# What a Nanobody Needs to Hold a DsrE/DsrF-like Protein

The target is a DsrE/DsrF-like family protein from Halobacteriales; the sequence shown may be one domain of it.

Target sequence: MGLLDSLFKDGGTPTEDGTESDDGTTGGRAPTAEGGTGTKYAILMNAGPDDFAAAGNGFQYAIELDDAGYEVDVFLDGVATKWPAEFADDPGRPFSRNWTLIEQRDLLAGACGYCANAFDSQAACEASGVTLLSDSDEHAPAVAQLADEGYEILTI

The binder is a nanobody, and the first template is this one.

Starting nanobody: DVQLVESGGGLVQAGGSLGLSCAASGTISRINVWGWYRQAPGKQREMVATSQDEDYNYYADSAKGRFTISRDNAKNTVYLQMNSLKPEDTAVYYCNYRQYDLNGIVDSYWGQGTQVTVSS

Backbone model:
């Protein structure tokens, strides 16, 4: 548990990743050539371990947007607050590559404190270095504030 | 159904090397994790290394720098190259294969184990 947290605290990680990004398929959105020109994304992860494919896509979207130069913040909400424990308990599980990249690149903004408490994930979030964005009786993030700050919001 | 067969174990002197392999038969999912685990006498089974895909692997601290996991998806086979072996590495080594459906339900399969003995 704590070894992963200590490995990612400094944020001075290499940018070399093995993430496959494939452009050029039909109907695919071309990457923004200049990327990150004022546009920022909030990825609200609600997909937990039981919504496996959706969660995998959400992690992939974060990496793709960051690679294209957009500002990206990932938020763990709902049952997705279970993800820090899942990766800590099984660091080799599917999606561990992208989870590691998200942590190394400092894209994880934090987790809802209310939801983390409700799903018994508070200790695992803290042990993994995941910020609890609210007390255990308050939901986070404040979605209207994200909208006011100009985030494009993706709910996964 | 998946069945796993480990091979490559044996007796080796401290400082030596062994390569283990594990071949799977049956229907193989594209979403899978291979692993090597070991169990020494009187101890709990512990993870040694896992392979999430061909270029992403995870190692226990005791294995880092000495052991290398690799996989050949065309042969449905996982390998563990063990270098700089120590008497503490003496254990029965088990191959593990986990496959996931799109809902994240995992099926986990274990081999019968292969003995590795490292003499001082």
């Amino acid at each position: 548990m704590g070894l992963l947290d200590s490995l990612f605290k400094d944020g001075g990680t290499p940018t070399e990743d093995g993430t496959e990004s494939d452009d050029g398929t039909t109907g695919g959105r071309a990457p923004t050539a200049e990327g990150g020109t004022g546009t920022k994304y909030a990825i609200l992860m609600n997909a937990g371990p039981d919504d496996f494919a959706a969660a995998g896509n959400g992690f992939q979207y974060a990496i793709e947007l960051d690679d294209a130069g957009y500002e990206v913040d990932v938020f763990l909400d709902g049952v997705a607050t279970k993800w820090p424990a899942e990766f800590a308990d099984d660091p080799g599980r599917p999606f561990s590559r992208n989870w590691t990249l998200i942590e190394q690149r400092d894209l994880l903004a934090g987790a809802c404190g209310y939801c983390a408490n409700a799903f018994d994930s508070q200790a695992a979030c803290e042990a993994s270095g995941v910020t609890l964005l609210s007390d255990s009786d308050e939901h986070a993030p404040a979605v209207a504030q994200l909208a006011d700050e100009g985030y494009e919001i993706l709910t996964i | 159904d998946v069945q796993l067969v480990e091979s490559g174990g044996g007796l080796v002197q401290a400082g030596g090397s062994l390569g283990l392999s594990c071949a799977a038969s049956g229907t193989i999912s594209r979403i899978n994790v291979w692993g090597w685990y070991r169990q020494a006498p009187g101890k709990q089974r512990e993870m040694v290394a896992t392979s999430q895909d061909e270029d992403y692997n995870y190692y226990a601290d005791s294995a880092k720098g000495r052991f290398t996991i690799s996989r050949d998806n065309a042969k449905n086979t996982v390998y563990l190259q063990m270098n700089s072996l120590k008497p503490e590495d003496t254990a029965v080594y088990y191959c593990n294969y986990r496959q996931y459906d799109l809902n994240g339900i995992v099926d986990s399969y274990w081999g019968q184990g292969t003995q590795v003995t490292v003499s001082s």

Residues are numbered sequentially along each chain as shown. Every structure and every effect on binding described here is a plausible estimate from a prediction model, not something measured at the bench.

## CDR2 over the S96–T100 helix and the P91–F95 loop

What happens when two neighbors in the binder's CDR2 both become large aromatics, as in Y56W/N57F? By the model, this candidate is more likely to bind than the template. In the starting design, Y56 hydrogen-bonds to T100 and to the backbone of S96 on the target, and lies against S96 and R97. W56 gives up those hydrogen bonds but rests on S96, R97 and T100 together, while the whole binder shifts and binder Q52 picks up a hydrogen bond to S96. Position 57 has no steady target contact before or after. The wider aromatic surface at 56 may be what helps, but the two swaps came together, so neither can be credited alone. Both carry forward into the template.

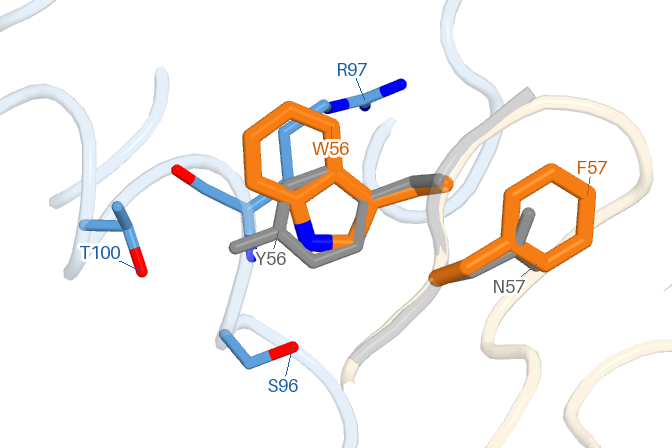
Y56W/N57F beside target residues S96, R97 and T100, with the old side chains in gray, the new ones in orange and the target's residues in blue. Dashes in these pictures mark polar contacts in a single prediction; the text counts only contacts that most of the models share.

Next door, binder D55 now sits close to target D10, another acid. Does reversing its charge with D55R change the picture? It does, and badly: the candidate is far less likely to bind, by the model. On charge alone, an arginine might have been expected to suit D10 better than an aspartate does. Instead, the model finds no placement for R55 that it trusts, so the contacts offer no explanation for the size of the drop. The template keeps D55.

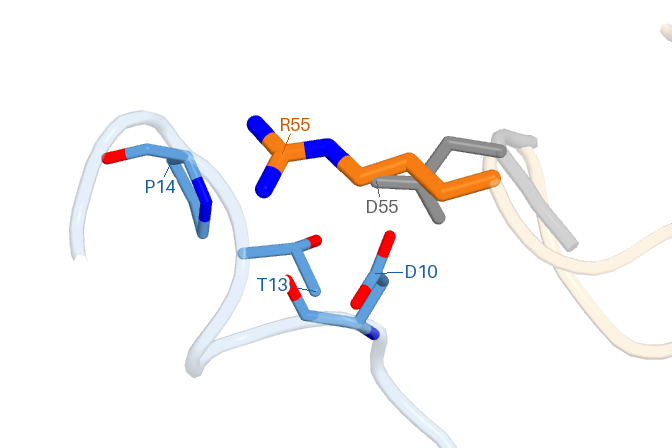
D55R near target residues D10, T13 and P14.

How much can one carbon matter? Q52N shortens a CDR2 side chain by just that and keeps its amide. Predicted affinity is much higher. In the template, Q52 lies against target P94 and hydrogen-bonds to S96 and to the backbone of S96 and R97. N52 has a single hydrogen bond, to the backbone of R93, so the swap itself loses contacts. The gains appear around it as the binder shifts: the E54 side chain now hydrogen-bonds to the backbone of F95, and W56 does the same to the backbone of P91. A plausible reading is that the shorter side chain lets CDR2 settle into a better position. N52 joins the template.

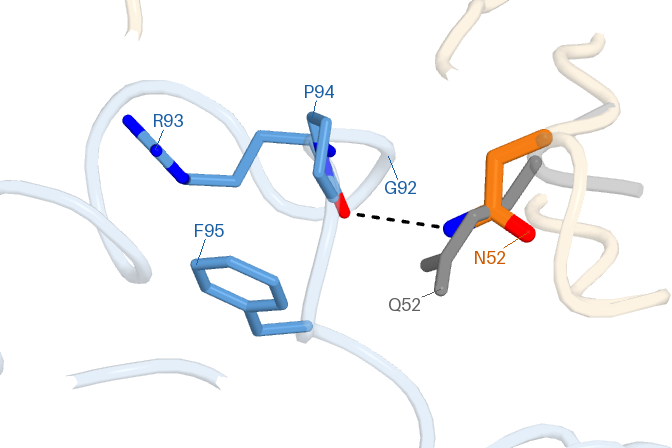
Q52N beside target residues G92, R93, P94 and F95.

Position 56 now holds a tryptophan. Would a smaller, branched, purely greasy side chain do the same job, as in W56I? The calculation strongly disfavors it. W56 covers S96, R97 and T100 and hydrogen-bonds to the backbone of P91; I56 touches only R97. Binder V33 also loses its contact with G92. New hydrogen bonds do form, from N52 to S96 and the backbone of G92, and from E54 to the backbone of S96, yet they don't rescue the candidate. Isoleucine probably has too little surface, and no flat ring, to cover this patch. W56 stays.

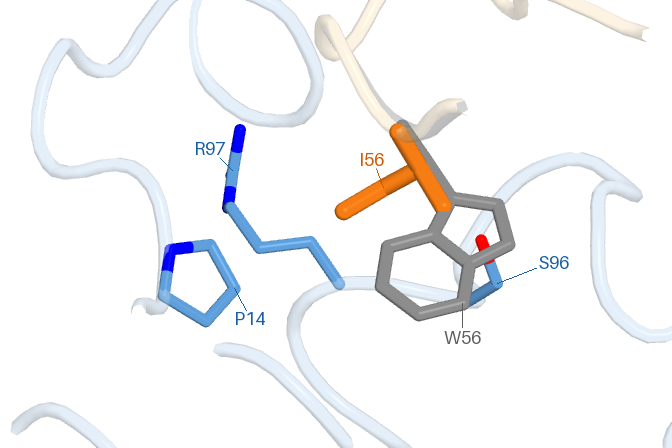
W56I beside target residues P14, S96 and R97.

And if the side chain at 56 stays aromatic but gets smaller, as in W56F? This candidate is more likely to bind than the template, by the model. F56 loses the hydrogen bond to the backbone of P91 but still rests on S96, R97 and T100, and binder E54 now lies against R97 as well. The single ring seems to be enough to cover the patch, perhaps with an easier fit than the bulkier tryptophan. F56 replaces W56 in the template.

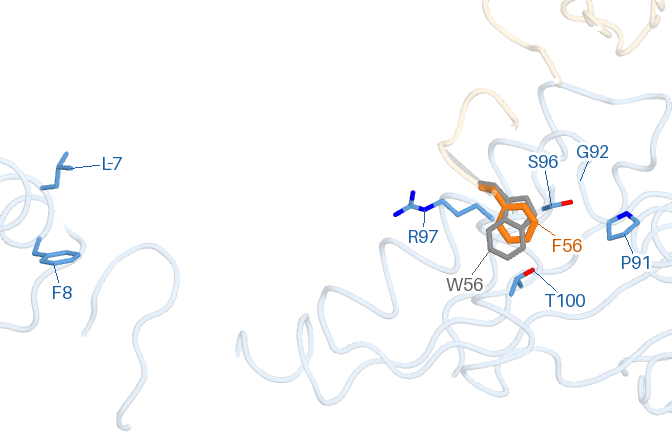
W56F beside target residues L7, F8, P91, G92, S96, R97 and T100.

A little further along CDR2, Y58 lies against target P91. Can a long, charged side chain take over there, as in Y58R? Predicted affinity is lower. R58 still reaches P91, so the contact survives in name, but E54 loses its packing against R97. Tyrosine's flat ring is likely a better partner for a proline than a flexible, charged chain. Y58 is kept.

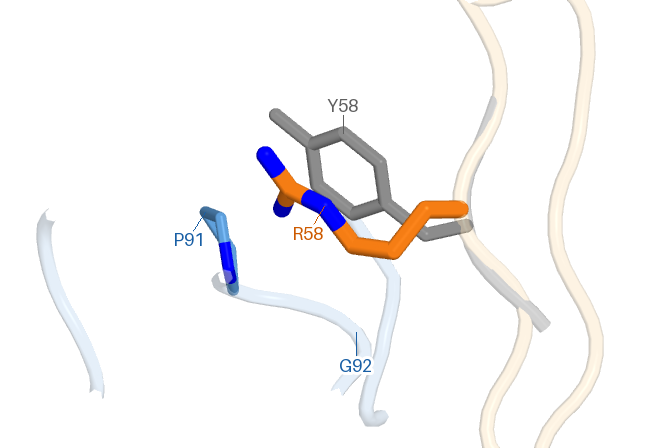
Y58R beside target residues P91 and G92.

## CDR3 around F52

Over in CDR3, L102 sits at the rim of the interface. What does trimming it to a stub do, as in L102A? Very little: the model rates the candidate about level with the template. L102 only brushes F52 and A53 on the target, and A102 still grazes F52. With so little contact to begin with, there was probably not much to lose. The template is unchanged.

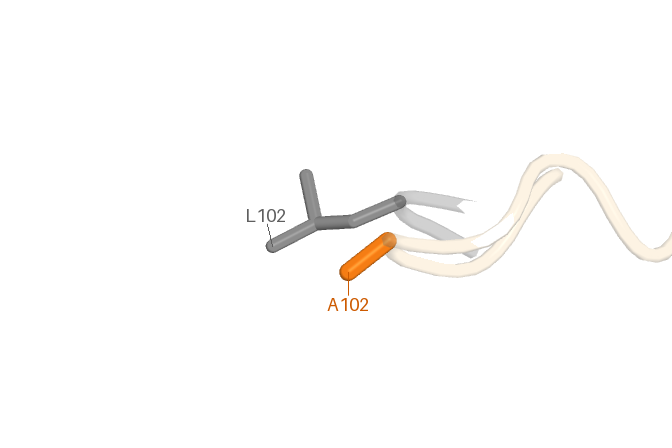
L102A, with no target residue close enough to be drawn.

Its neighbor N103 can be lengthened without changing its chemistry. Does the extra reach of N103Q find anything useful? The calculation neither favors nor disfavors it. N103 grazes F52, and Q103 grazes F52, P49 and D50. These touches are all slight, which would fit the flat result. N103 stays in the template.

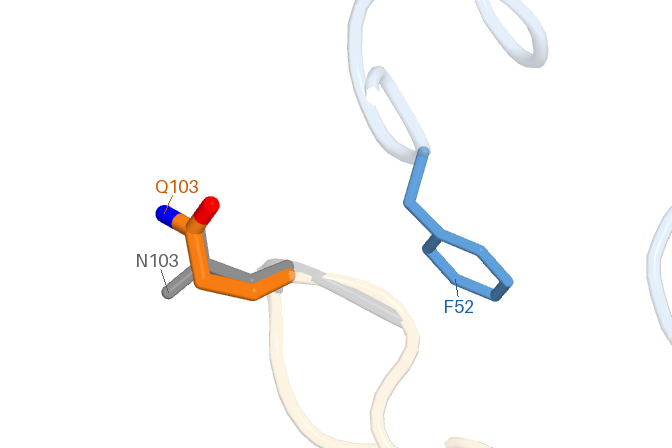
N103Q beside target residue F52.

The next candidate changes both loops at once: E54P in CDR2 and Y100F in CDR3. How does the pair fare? It is far less likely to bind, by the model. In the template, E54 is busy: its side chain hydrogen-bonds to the backbone of F95, its own backbone hydrogen-bonds to R97, and it lies against R97. P54 has no steady target contact at all. F100, by contrast, rests on F52 and P94 just as Y100 did, and N52 even gains contact with G92. The loss of the acidic side chain at 54 looks like the likelier cause, but with no test of either swap alone, that remains a suspicion. Neither is carried forward.

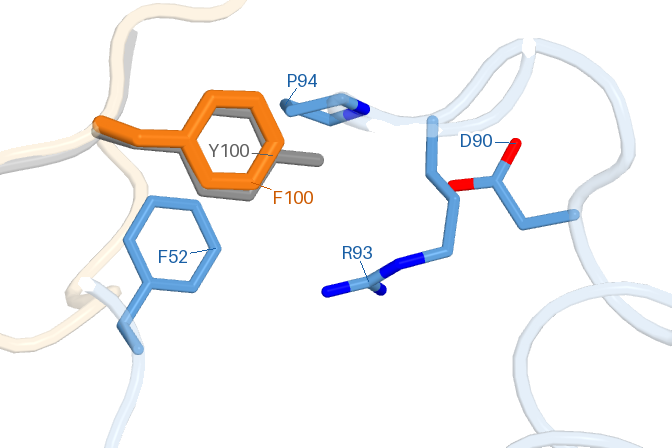
Y100F, from the E54P/Y100F candidate, beside target residues F52, D90, R93 and P94.

## Position 56 over S96, R97 and T100

Back in CDR2, F56 covers its patch without a single hydrogen bond. Would a polar side chain that can form them do better, as in F56Q? The calculation disfavors this swap heavily. Q56 does hydrogen-bond to S96 and to the backbone of R97, but it packs only on R97, leaving S96 and T100 less covered. Nearby, N52 trades its hydrogen bond to the backbone of R93 for ones to S96 and the backbone of G92, and Y58 adds contact with G92. So the candidate has more hydrogen bonds and a worse prediction, which suggests that aromatic cover matters more here. F56 stays.

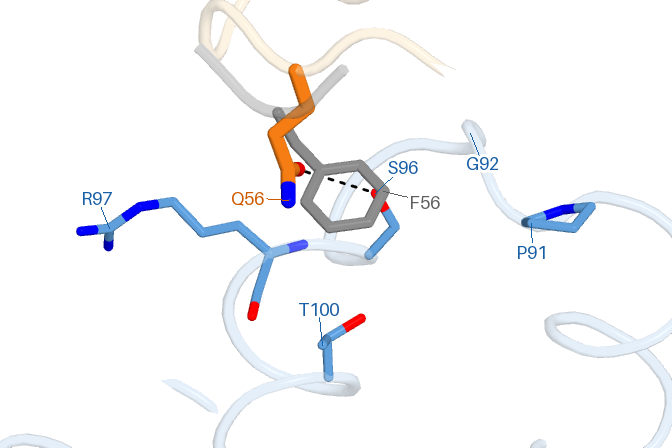
F56Q beside target residues P91, G92, S96, R97 and T100.

## CDR3 across from F52, P94 and D90

Y100 in CDR3 lies against target F52 and P94. Does a larger aromatic improve on it, as in Y100W? The predicted affinity is essentially the same. W100 rests on the same two residues, so one aromatic appears to stand in for the other, and the extra size brings no visible new contact. The template keeps Y100.

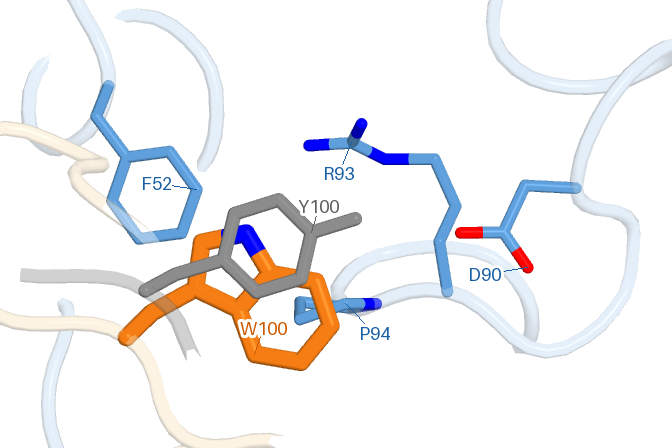
Y100W beside target residues F52, D90, R93 and P94.

Two positions earlier, R98 forms a salt bridge with target D90. What if its charge is reversed, as in R98E? The candidate is less likely to bind, by the model. E98 puts a negative charge close to the negative D90, so an attraction probably becomes a repulsion. R98 is kept.

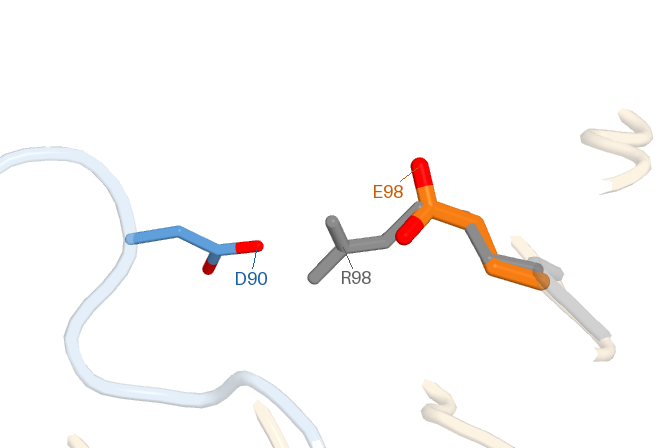
R98E beside target residue D90.

G104 has no side chain and only grazes F52. Is there room to fill that space with something greasy, as in G104L? Predicted affinity falls a long way. L104 does make contact, resting on D50, D51 and F52, but the binder shifts and E54 loses its packing against R97. The added bulk may be pushing the binder away from its better position. G104 stays.

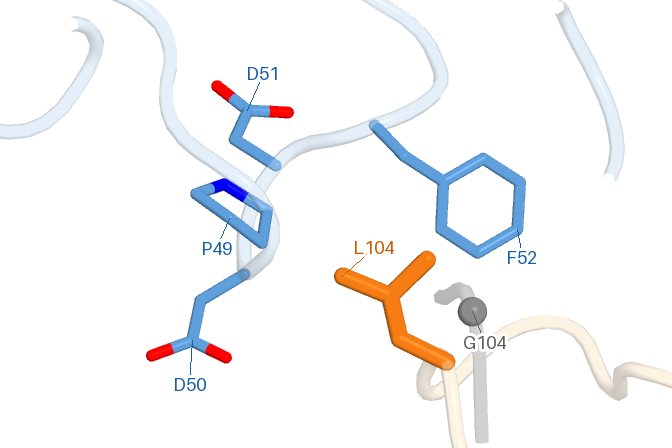
G104L beside target residues P49, D50, D51 and F52.

Can Y100 give up its ring for a polar amide, as in Y100Q? By the model, this candidate is far less likely to bind. The template's contacts with F52 and P94 have no dependable replacement, because the model cannot place Q100 with any confidence. Losing the aromatic ring between a phenylalanine and a proline is the likely problem. Y100 remains.

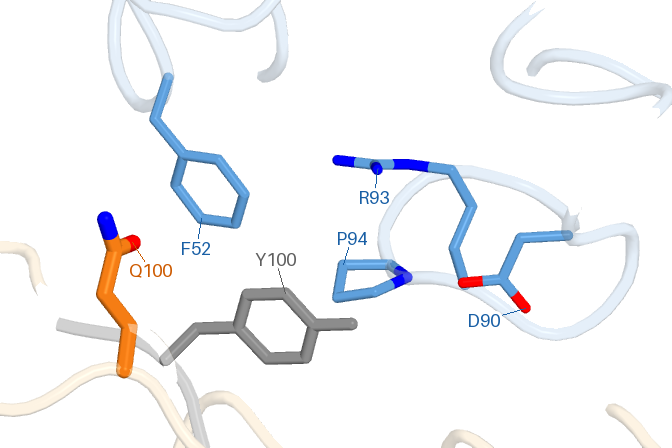
Y100Q near target residues F52, D90, R93 and P94.

Another pair puts an aromatic in CDR2 and a small amide in CDR3: T50F/Y100N. Where does that leave the binder? Strongly disfavored by the calculation, and sitting somewhere else on the target. T50 had only grazed G92, but F50 now lies against target R105, and N100 rests on D106 instead of F52 and P94. Losing the ring at 100 may have loosened the original hold, though the pair doesn't show which swap moved the binder. The template is unchanged.

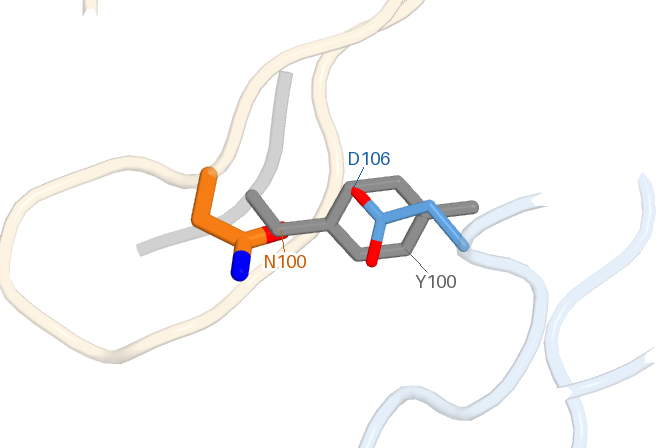
Y100N, from the T50F/Y100N candidate, beside target residue D106.

Y58R returns, this time joined by a second swap: Y58R/Y100H. Does the company change its fortunes? The candidate is far less likely to bind than the template, a steeper drop than Y58R showed alone. Neither new side chain has a placement the model trusts, so contacts with P91, F52 and P94 can't be counted on. Replacing two tyrosines with more polar side chains probably costs aromatic cover, but how much H100 contributes by itself is unknown. Both tyrosines stay.

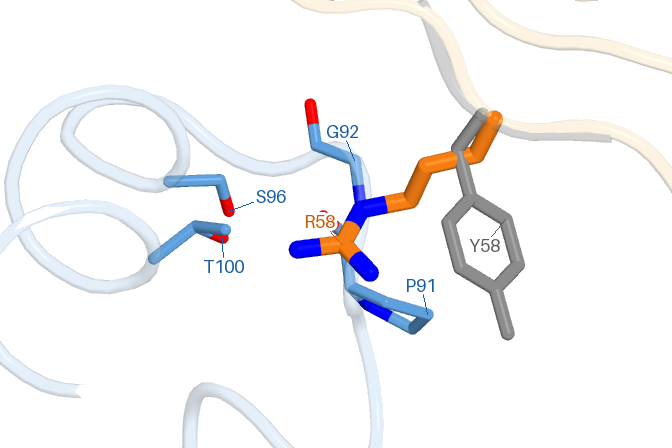
Y58R, from the Y58R/Y100H candidate, near target residues P91, G92, S96 and T100.

Finally, if shrinking L102 did little, does enlarging it with L102Y do more? The prediction is again level with the template. Y102 brushes F52 and A53 just as L102 did, so the ring seems to find nothing new to hold. L102 stays.

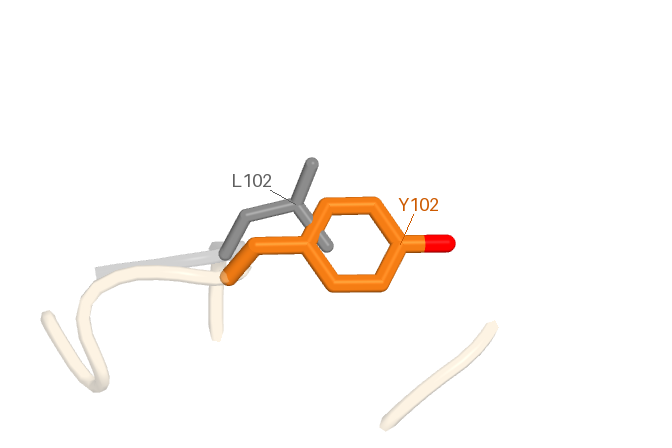
L102Y, with no target residue close enough to be drawn.

## The best design

The best design carries Q52N, Y56F and N57F relative to the start. It is far more likely to bind than the starting nanobody, by the model, which has moderate confidence in the interface.

Final nanobody: DVQLVESGGGLVQAGGSLGLSCAASGTISRINVWGWYRQAPGKQREMVATSNDEDFFYYADSAKGRFTISRDNAKNTVYLQMNSLKPEDTAVYYCNYRQYDLNGIVDSYWGQGTQVTVSS

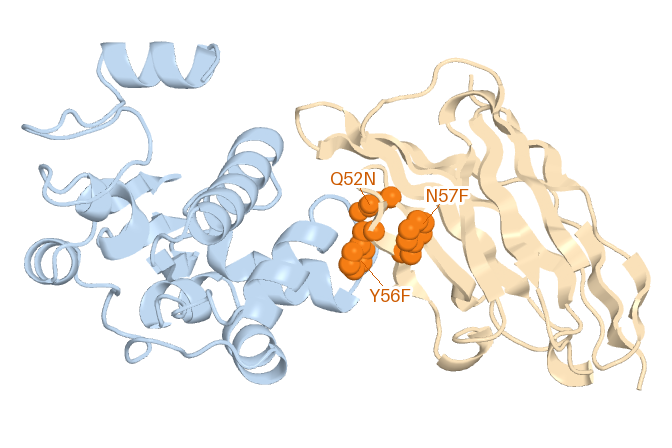
The whole final complex, with the target in pale blue, the binder in pale orange and the side chains that differ from the start, Q52N, Y56F and N57F, as orange spheres.

## What this target wants from a binder

The predictions favor an aromatic side chain at binder position 56, over S96, R97 and T100. Phenylalanine does better than tryptophan, while isoleucine and glutamine do much worse, even when glutamine adds hydrogen bonds. Position 100, against F52 and P94, also wants a ring: tyrosine and tryptophan score alike, glutamine fails badly, and asparagine and histidine appear only in failing pairs. Tyrosine suits position 58, against P91, better than arginine.

Around these rings, polar and charged residues have specific jobs. Asparagine at 52 is strongly preferred to glutamine, a positive charge at 98 suits D90, and D55 is better left alone, for reasons the contacts don't show. E54 is well connected and probably worth keeping, though its only test came alongside another swap. The value of F57, which touches nothing steadily, is likewise unresolved.

The predictions advise against bulk at G104 and a negative charge facing D90. They also caution against counting contacts: several candidates gained hydrogen bonds or packing and still fell. Positions 102 and 103 tolerate the changes tried, so they offer freedom but, so far, little predicted gain.